# Pairing a strand and seating a helix on a Planktothrix protein

The edge of a β-sheet poses an awkward chemical problem. Its backbone offers hydrogen bonds, but water satisfies those well, so a binder must also bury greasy side chains and accommodate nearby charges. Our target, a putative restriction endonuclease domain-containing protein from Planktothrix serta, presents such an edge beside a hydrophobic patch. Every structure and binding outcome here is computed, and none is measured.

Target sequence: MADMKADIEVLDIYYYPDVIVTCDPRDREFQYFKRYPKLIIEVISPGTEGFDRGKKFEDYRHLDTLKEYVLIAQDRSSVECFRKNSEGLWVLYPYSSGQEIYLESLDFRCSINDIYEDVEFQVTT

Starting minibinder, 75 residues: MSEEERAAKLRIALTYAAPDGSVARVRLTFTNEETGREIEVIPRLDSEDADLPIRFVALLVGSLPDLRLRATFLR

Modelled complex:
Amino acid sequence: MADMKADIEVLDIYYYPDVIVTCDPRDREFQYFKRYPKLIIEVISPGTEGFDRGKKFEDYRHLDTLKEYVLIAQDRSSVECFRKNSEGLWVLYPYSSGQEIYLESLDFRCSINDIYEDVEFQVTT
Amino acid sequence: MSEEERAAKLRIALTYAAPDGSVARVRLTFTNEETGREIEVIPRLDSEDADLPIRFVALLVGSLPDLRLRATFLR
Repeated sequence: MADMKADIEVLDIYYYPDVIVTCDPRDREFQYFKRYPKLIIEVISPGTEGFDRGKKFEDYRHLDTLKEYVLIAQDRSSVECFRKNSEGLWVLYPYSSGQEIYLESLDFRCSINDIYEDVEFQVTT
Repeated sequence: MSEEERAAKLRIALTYAAPDGSVARVRLTFTNEETGREIEVIPRLDSEDADLPIRFVALLVGSLPDLRLRATFLR
């Protein structure tokens, strides 16, 4: 079993993120888990949204290397980036259709429309 | 091969790996050969909603500097 875990060592728990990004050389030695992620991305649904925003995010904030936590909505064109500032506070940057997301941790930009290309769920103006 | 071509081919490979059910994850390692810095990007491939994280990762790959890419598929 080669599932990749985000290991929150101080809490002795693991999660299985939809995307984990690490730039830390200490993570090179781990085969089945990472401890020093820079960015975590979760796809959320109505059934999981409360946990992903609440308990899971609270636990992830114990990872000192984590700079951004991104929630991609499954049921609408919505991406939310929680970004850790220089004071250690987590600030929400919401993005929706017609906007460009910025991920400071990777100096990455893209259109929300490009993420949801060919996805149909609710069509509103 | 350009970064855009590598990203597009990677998106296709990741998209079709999940329907097979034999691949759960992929570790994408990007190396700046001048500095030795590595970025590891590890999307889950075996979930019903994997299309969105795969699209996000493909866009990320397309925007990265001209880095050497290695892919390791995990079963």

The binder pairs its second strand with the target's Asp18 to Thr22 and lays its second helix across the patch. All edits are to the binder, and each variant is compared with the baseline, the best design so far.

## Glutamate 40 to lysine, arginine 44 to tryptophan, arginine 55 to tryptophan

Does this variant gain or lose affinity? It is predicted to lose a great deal. In the baseline, Glu40 forms a salt bridge with the target's Lys34, while Arg44 and Arg55 hydrogen-bond to target backbone. The variant finds no reliable pose. Disrupting these polar anchors is a plausible cause, though no single edit can be blamed.

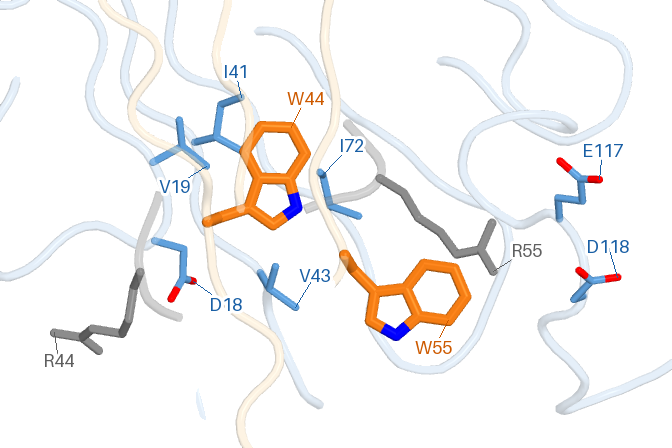
Arginines 44 and 55 to tryptophan, overlaid on the baseline pose, with old side chains gray, new ones orange and target residues, including Asp18 and Glu117, blue. Throughout, dashed lines are the polar contacts of just the one model drawn; the discussion ignores those that don't recur across predictions.

## Alanine 7 to aspartate, isoleucine 39 to valine, alanine 50 to proline

If built, would this variant beat the baseline? Probably not; it is predicted to fall short. Val39, on the pairing strand, touches the target's Cys23 as isoleucine does, and the other two positions make no lasting contact. The contacts leave the loss largely unexplained.

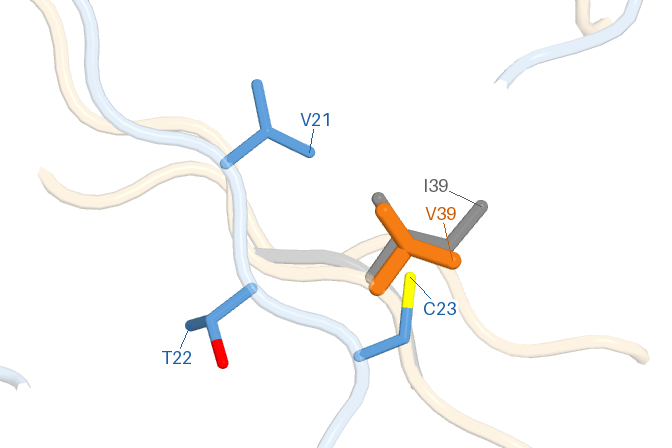
Isoleucine 39 to valine, with the target's Val21, Thr22 and Cys23.

## Glutamate 38 to valine, aspartate 49 to serine, leucine 59 to arginine, leucine 60 to isoleucine

Does binding get better or worse? Better, the prediction says. On the helix, Arg59 trades leucine's contact with the target's Ile115 for Phe108 and forms a salt bridge with Asp114. Arginine may suit this border because it combines a greasy stem with a charged tip. Ile60 still covers the target's Leu106 and Phe108, Ser49 settles against its Val43, and Val38 rests on its Arg28 without the former salt bridge. All four edits enter the baseline.

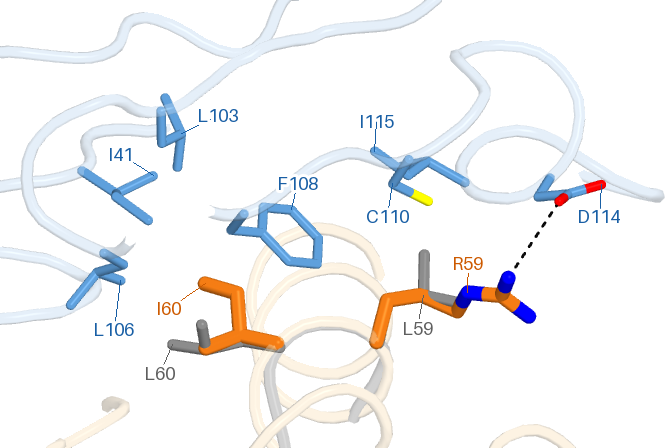
Leucine 59 to arginine and leucine 60 to isoleucine, with the target's Leu106, Phe108 and Asp114.

## Alanine 24 to lysine, leucine 52 to phenylalanine

Is affinity gained or lost here? The model predicts a gain. Leu52, early in the helix, contacts the target's Ile72 and Tyr116, and the broader ring also reaches Val43, Gln74 and Val119. Fuller coverage may help, but Lys24, which grazes the target's N-terminus, arrives with it. Both are carried forward.

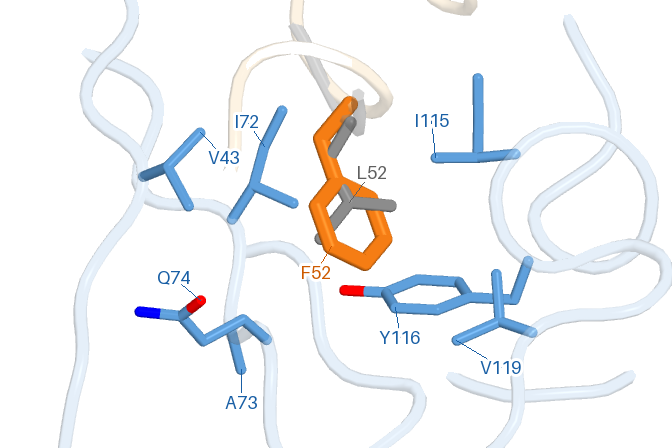
Leucine 52 to phenylalanine, with the target's Val43, Ile72, Tyr116 and Val119.

## Lysine 9 to arginine, valine 41 to isoleucine

Would this pair outdo the baseline? Probably not; it is predicted to fall far short, with no dependable pose. In the baseline, Val41 sits against the target's Val21 and Lys9 has no persistent contact. Both edits are conservative, and the contacts offer no explanation.

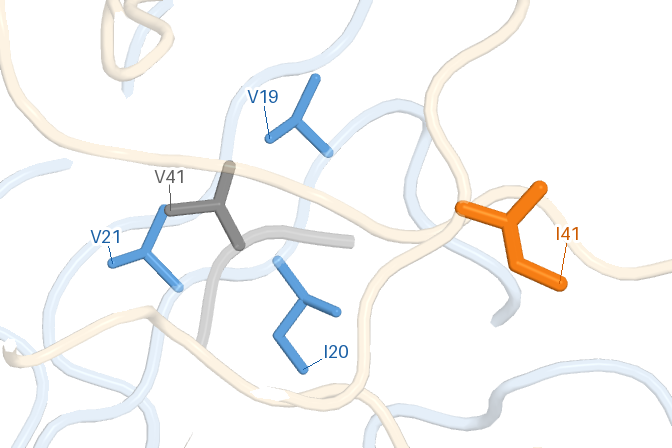
Valine 41 to isoleucine, overlaid on the baseline pose, with the target's Val19, Ile20 and Val21.

## Valine 41 to isoleucine, proline 53 to alanine, phenylalanine 56 to methionine

Is binding better or worse with these three? Better, most likely, in the model. Ile41 keeps the contact with the target's Val21, so isoleucine is acceptable in this company. Met56 retains the target's Ile72 and Ile115 but covers less than phenylalanine, and Ala53 only brushes the surface. Ser49 gains a hydrogen bond to the target's Asp18. Perhaps slimmer side chains let the helix sit more comfortably. All three edits are kept.

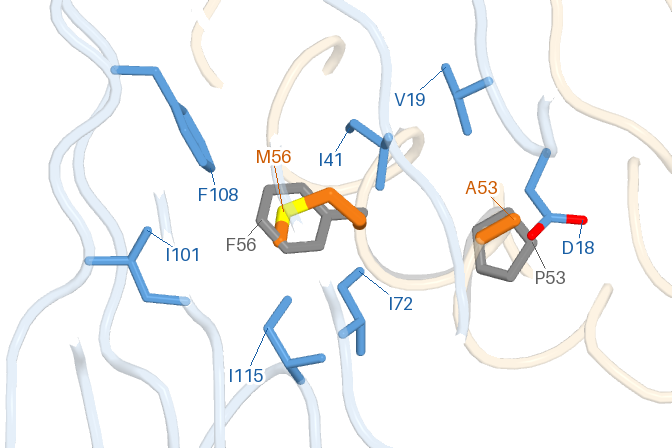
Phenylalanine 56 to methionine and proline 53 to alanine, with the target's Asp18, Val19, Ile72 and Ile115.

## Glutamate 40 to lysine, alanine 53 to leucine

Does affinity rise or fall? It is predicted to fall steeply. Lys40 keeps its backbone pairing with the target's Thr22 but puts a positive charge beside Lys34, where a salt bridge was. Leu53 presses on the target's Asp18, Val19 and Val43, and Ser49 loses its hydrogen bond. Repulsion, crowding or both could be responsible.

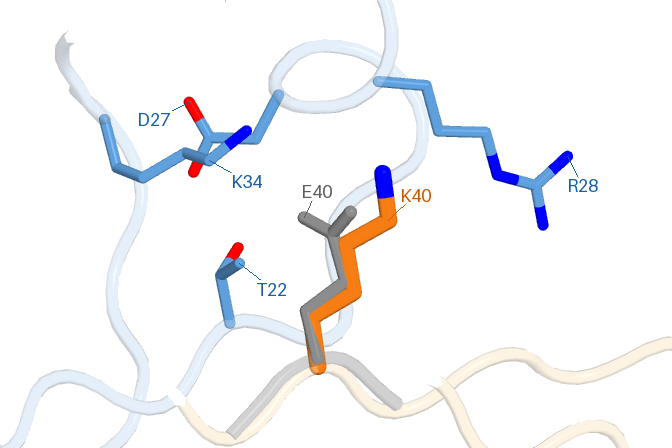
Glutamate 40 to lysine, with the target's Thr22 and Lys34.

## Serine 2 to threonine, isoleucine 39 to threonine, proline 43 to valine

Would this variant come out ahead? Probably not; the two are predicted to be even. Thr39 loosens isoleucine's contact with the target's Cys23. Position 43 only skims the target's strand with either side chain, and position 2 stays clear. These positions seem forgiving, and the baseline stands.

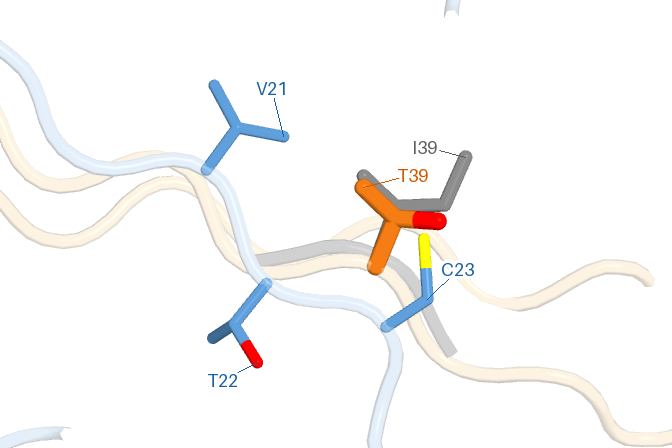
Isoleucine 39 to threonine, with the target's Val21, Thr22 and Cys23.

## Glutamate 40 to glutamine, phenylalanine 52 to leucine, arginine 59 to lysine

Does binding improve or worsen? Most likely neither, by the prediction. Gln40 replaces the salt bridge to the target's Lys34 with a hydrogen bond and adds another to its Asp27 backbone. Lys59 preserves the bridge to the target's Asp114, and Leu52 keeps all the ring's partners except Val119. Each replacement appears to do much the same job, and none is adopted.

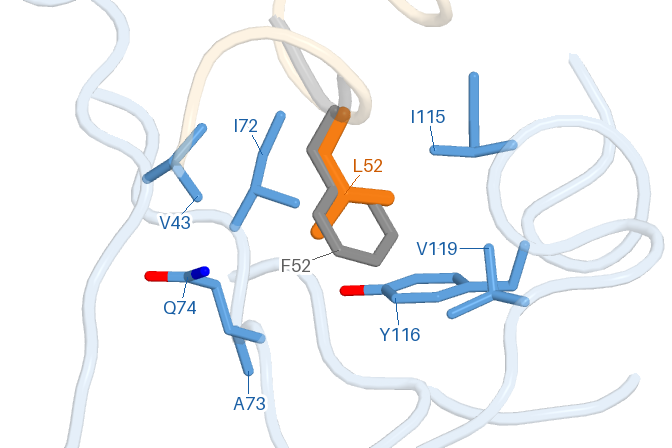
Phenylalanine 52 to leucine, with the target's Val43, Ile72, Tyr116 and Val119.

## Valine 38 to isoleucine, isoleucine 39 to valine, isoleucine 41 to asparagine, arginine 44 to lysine

Do these edits gain or lose affinity? A large loss is predicted, and no convincing pose emerges. All four lie on or just after the pairing strand. Asn41 is a reasonable suspect, since it offers a polar amide to the target's Val21 and favors strands less than isoleucine does, but it is not tested alone.

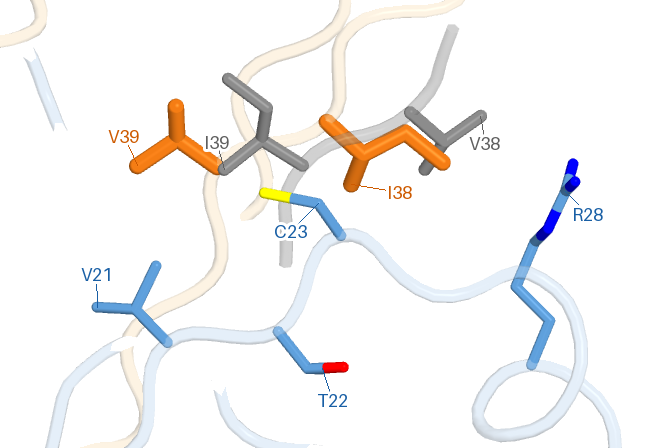
Valine 38 to isoleucine and isoleucine 39 to valine, overlaid on the baseline pose, with the target's Cys23 and Arg28.

## Arginine 27 to tyrosine, isoleucine 42 to leucine, arginine 59 to phenylalanine

Would this variant bind better than the baseline? Probably not; it is predicted to be weaker. Tyr27 lies against the target's Met4 and hydrogen-bonds to its Lys34, which loses its bridge to the binder's Glu40. Leu42 keeps the backbone pairing but swaps the target's Lys34 for Ile20. Phe59 covers more hydrophobic surface yet cannot bridge to the target's Asp114. The lost charge pairs may outweigh the extra packing.

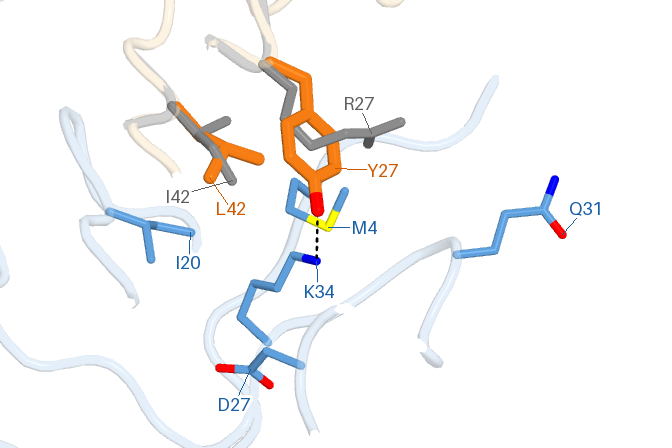
Isoleucine 42 to leucine and arginine 27 to tyrosine, with the target's Met4, Ile20 and Lys34.

## Proline 43 to valine, threonine 72 to valine

Is binding stronger or weaker? Neither, the model suggests. Like proline, the binder's Val43 only grazes the target's Asp18 and Val19, and position 72, on the third strand, has no lasting contact. Neither edit is kept.

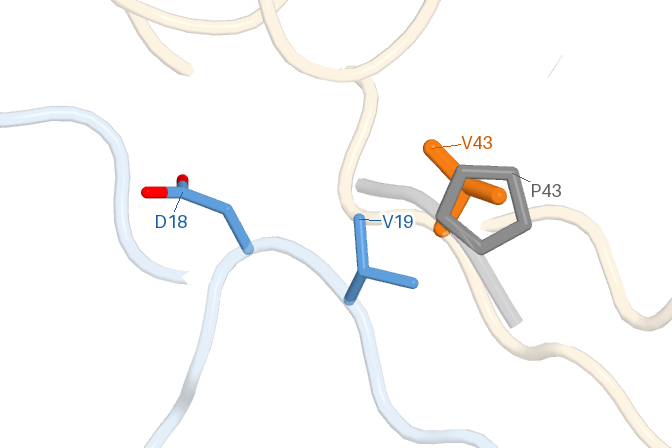
Proline 43 to valine, with the target's Asp18 and Val19.

## Valine 38 to threonine, isoleucine 42 to valine

Is there a gain or a loss of affinity? Neither is predicted. Thr38 adds a hydrogen bond to the target's Arg28. Val42 leaves the target's Lys34 but contacts Met4 and Ile20, with backbone pairing intact. Both are β-branched, which probably preserves the strand's shape. The baseline stays.

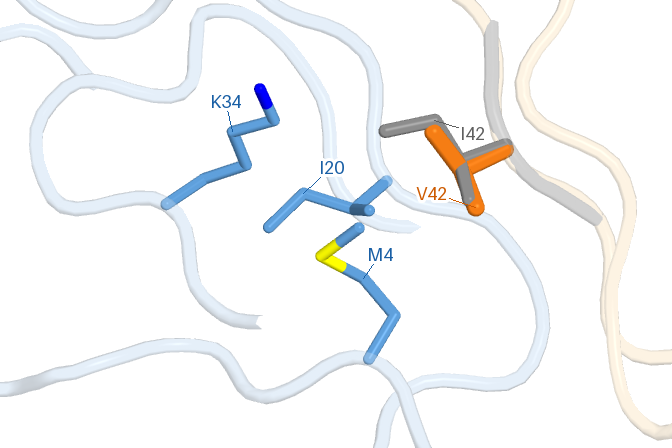
Isoleucine 42 to valine, with the target's Met4, Ile20 and Lys34.

## Arginine 37 to leucine, arginine 55 to asparagine, arginine 75 to methionine

Would this trio beat the baseline? Probably not; it is predicted to trail badly. Leu37 removes a like charge near the target's Lys38, Asn55 still hydrogen-bonds to the target backbone at Ile115 and Glu117, and Met75 loses a glancing terminal contact. However, the pose shifts, and the binder's Arg25 loses its hold on the target's Met4 and Pro17. Removing three positive charges may matter against this acidic target.

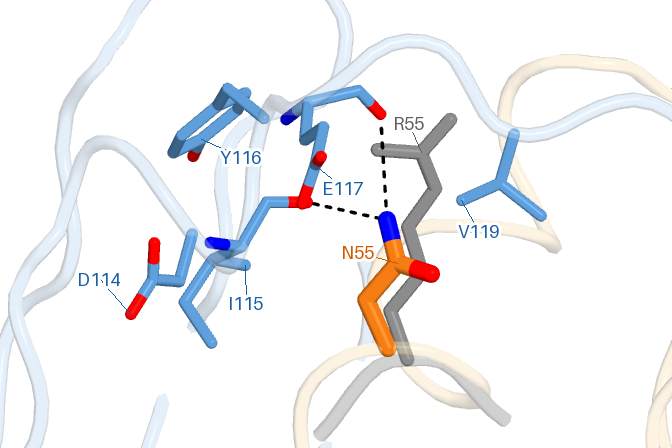
Arginine 55 to asparagine, with the target's Ile115, Glu117 and Val119.

## Serine 47 to asparagine, alanine 53 to phenylalanine

Does binding get better or worse? Much worse, by the prediction. Asn47 loses a faint loop contact with the target's Asp18. Phe53, like leucine earlier, pushes against the target's Asp18, Val19 and Val43, and Ser49 again loses its hydrogen bond. The repetition suggests there is little room at position 53.

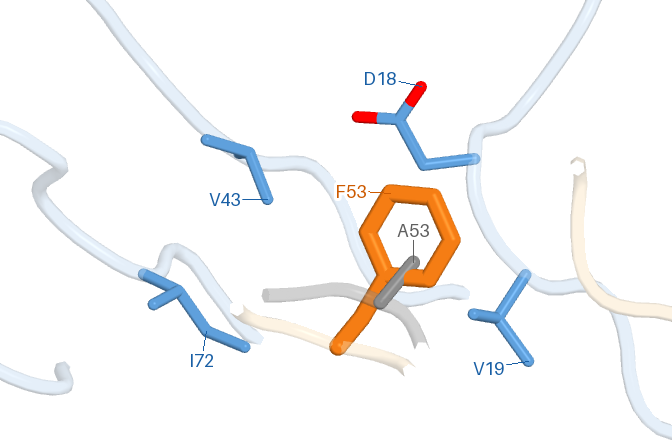
Alanine 53 to phenylalanine, with the target's Asp18, Val19 and Val43.

## Alanine 7 to serine, proline 19 to alanine, arginine 27 to aspartate

Does this variant gain or lose affinity? It is predicted to gain. Positions 7 and 19 make no sustained target contact. On the first strand, the binder's Asp27 only brushes the target's Met4, but it removes a positive charge from near the target's Lys34, which may help. Neighboring Lys24 and Arg25 rearrange against the target's N-terminus. The contacts do not settle the cause, and all three edits are kept.

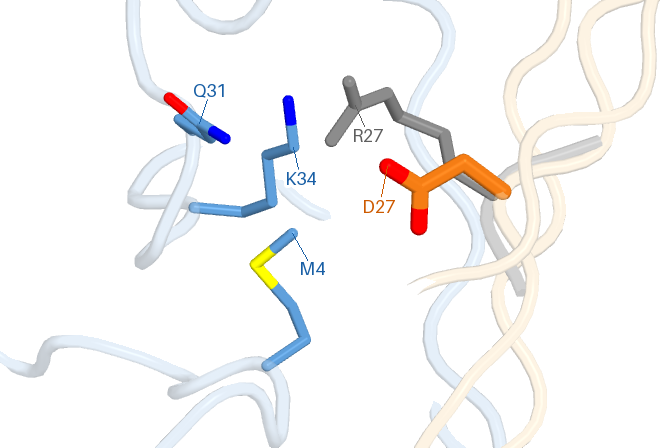
Arginine 27 to aspartate, with the target's Met4, Gln31 and Lys34.

## What this target wants

That last variant is the best overall, with a confidently modelled interface and far better predicted binding than the start.

Final sequence: MSEEERSAKLRIALTYAAADGSVKRVDLTFTNEETGRVIEIIPRLDSESADFAIRMVARIVGSLPDLRLRATFLR

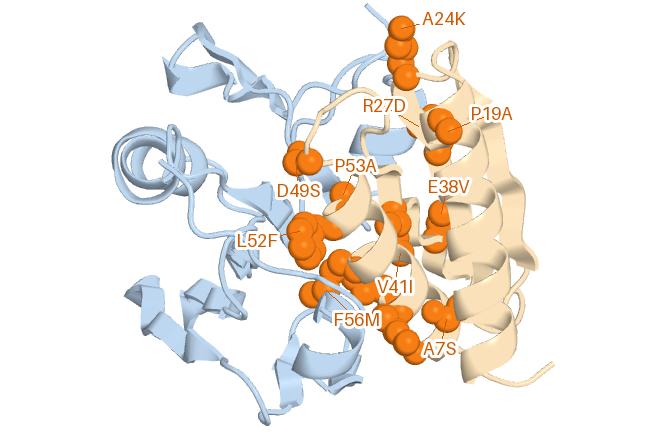
The final complex, with the target pale blue, the binder pale orange and side chains that differ from the start as orange spheres.

The predictions favor a strand whose positions 40, 42 and 44 pair with the target backbone at Thr22, Ile20 and Asp18. They prefer glutamate or glutamine at 40, facing the target's Lys34, a branched hydrophobic residue at 41 and 42, and arginine retained at 44. Positions 38, 39 and 43 are more accommodating.

On the helix, they favor phenylalanine or leucine at 52, methionine at 56 and isoleucine at 60 to cover the hydrophobic patch. Position 53 does best small, leaving Ser49 its hydrogen bond to the target's Asp18. Arginine at 55 holds the target backbone, and arginine or lysine suits 59, beside the target's Asp114, although that salt bridge is absent from the final model.

Because edits come in groups, these preferences remain inferences. The predictions argue against lysine at 40, bulk at 53, asparagine at 41, and trading charged anchors for hydrophobic surface simply to add contact.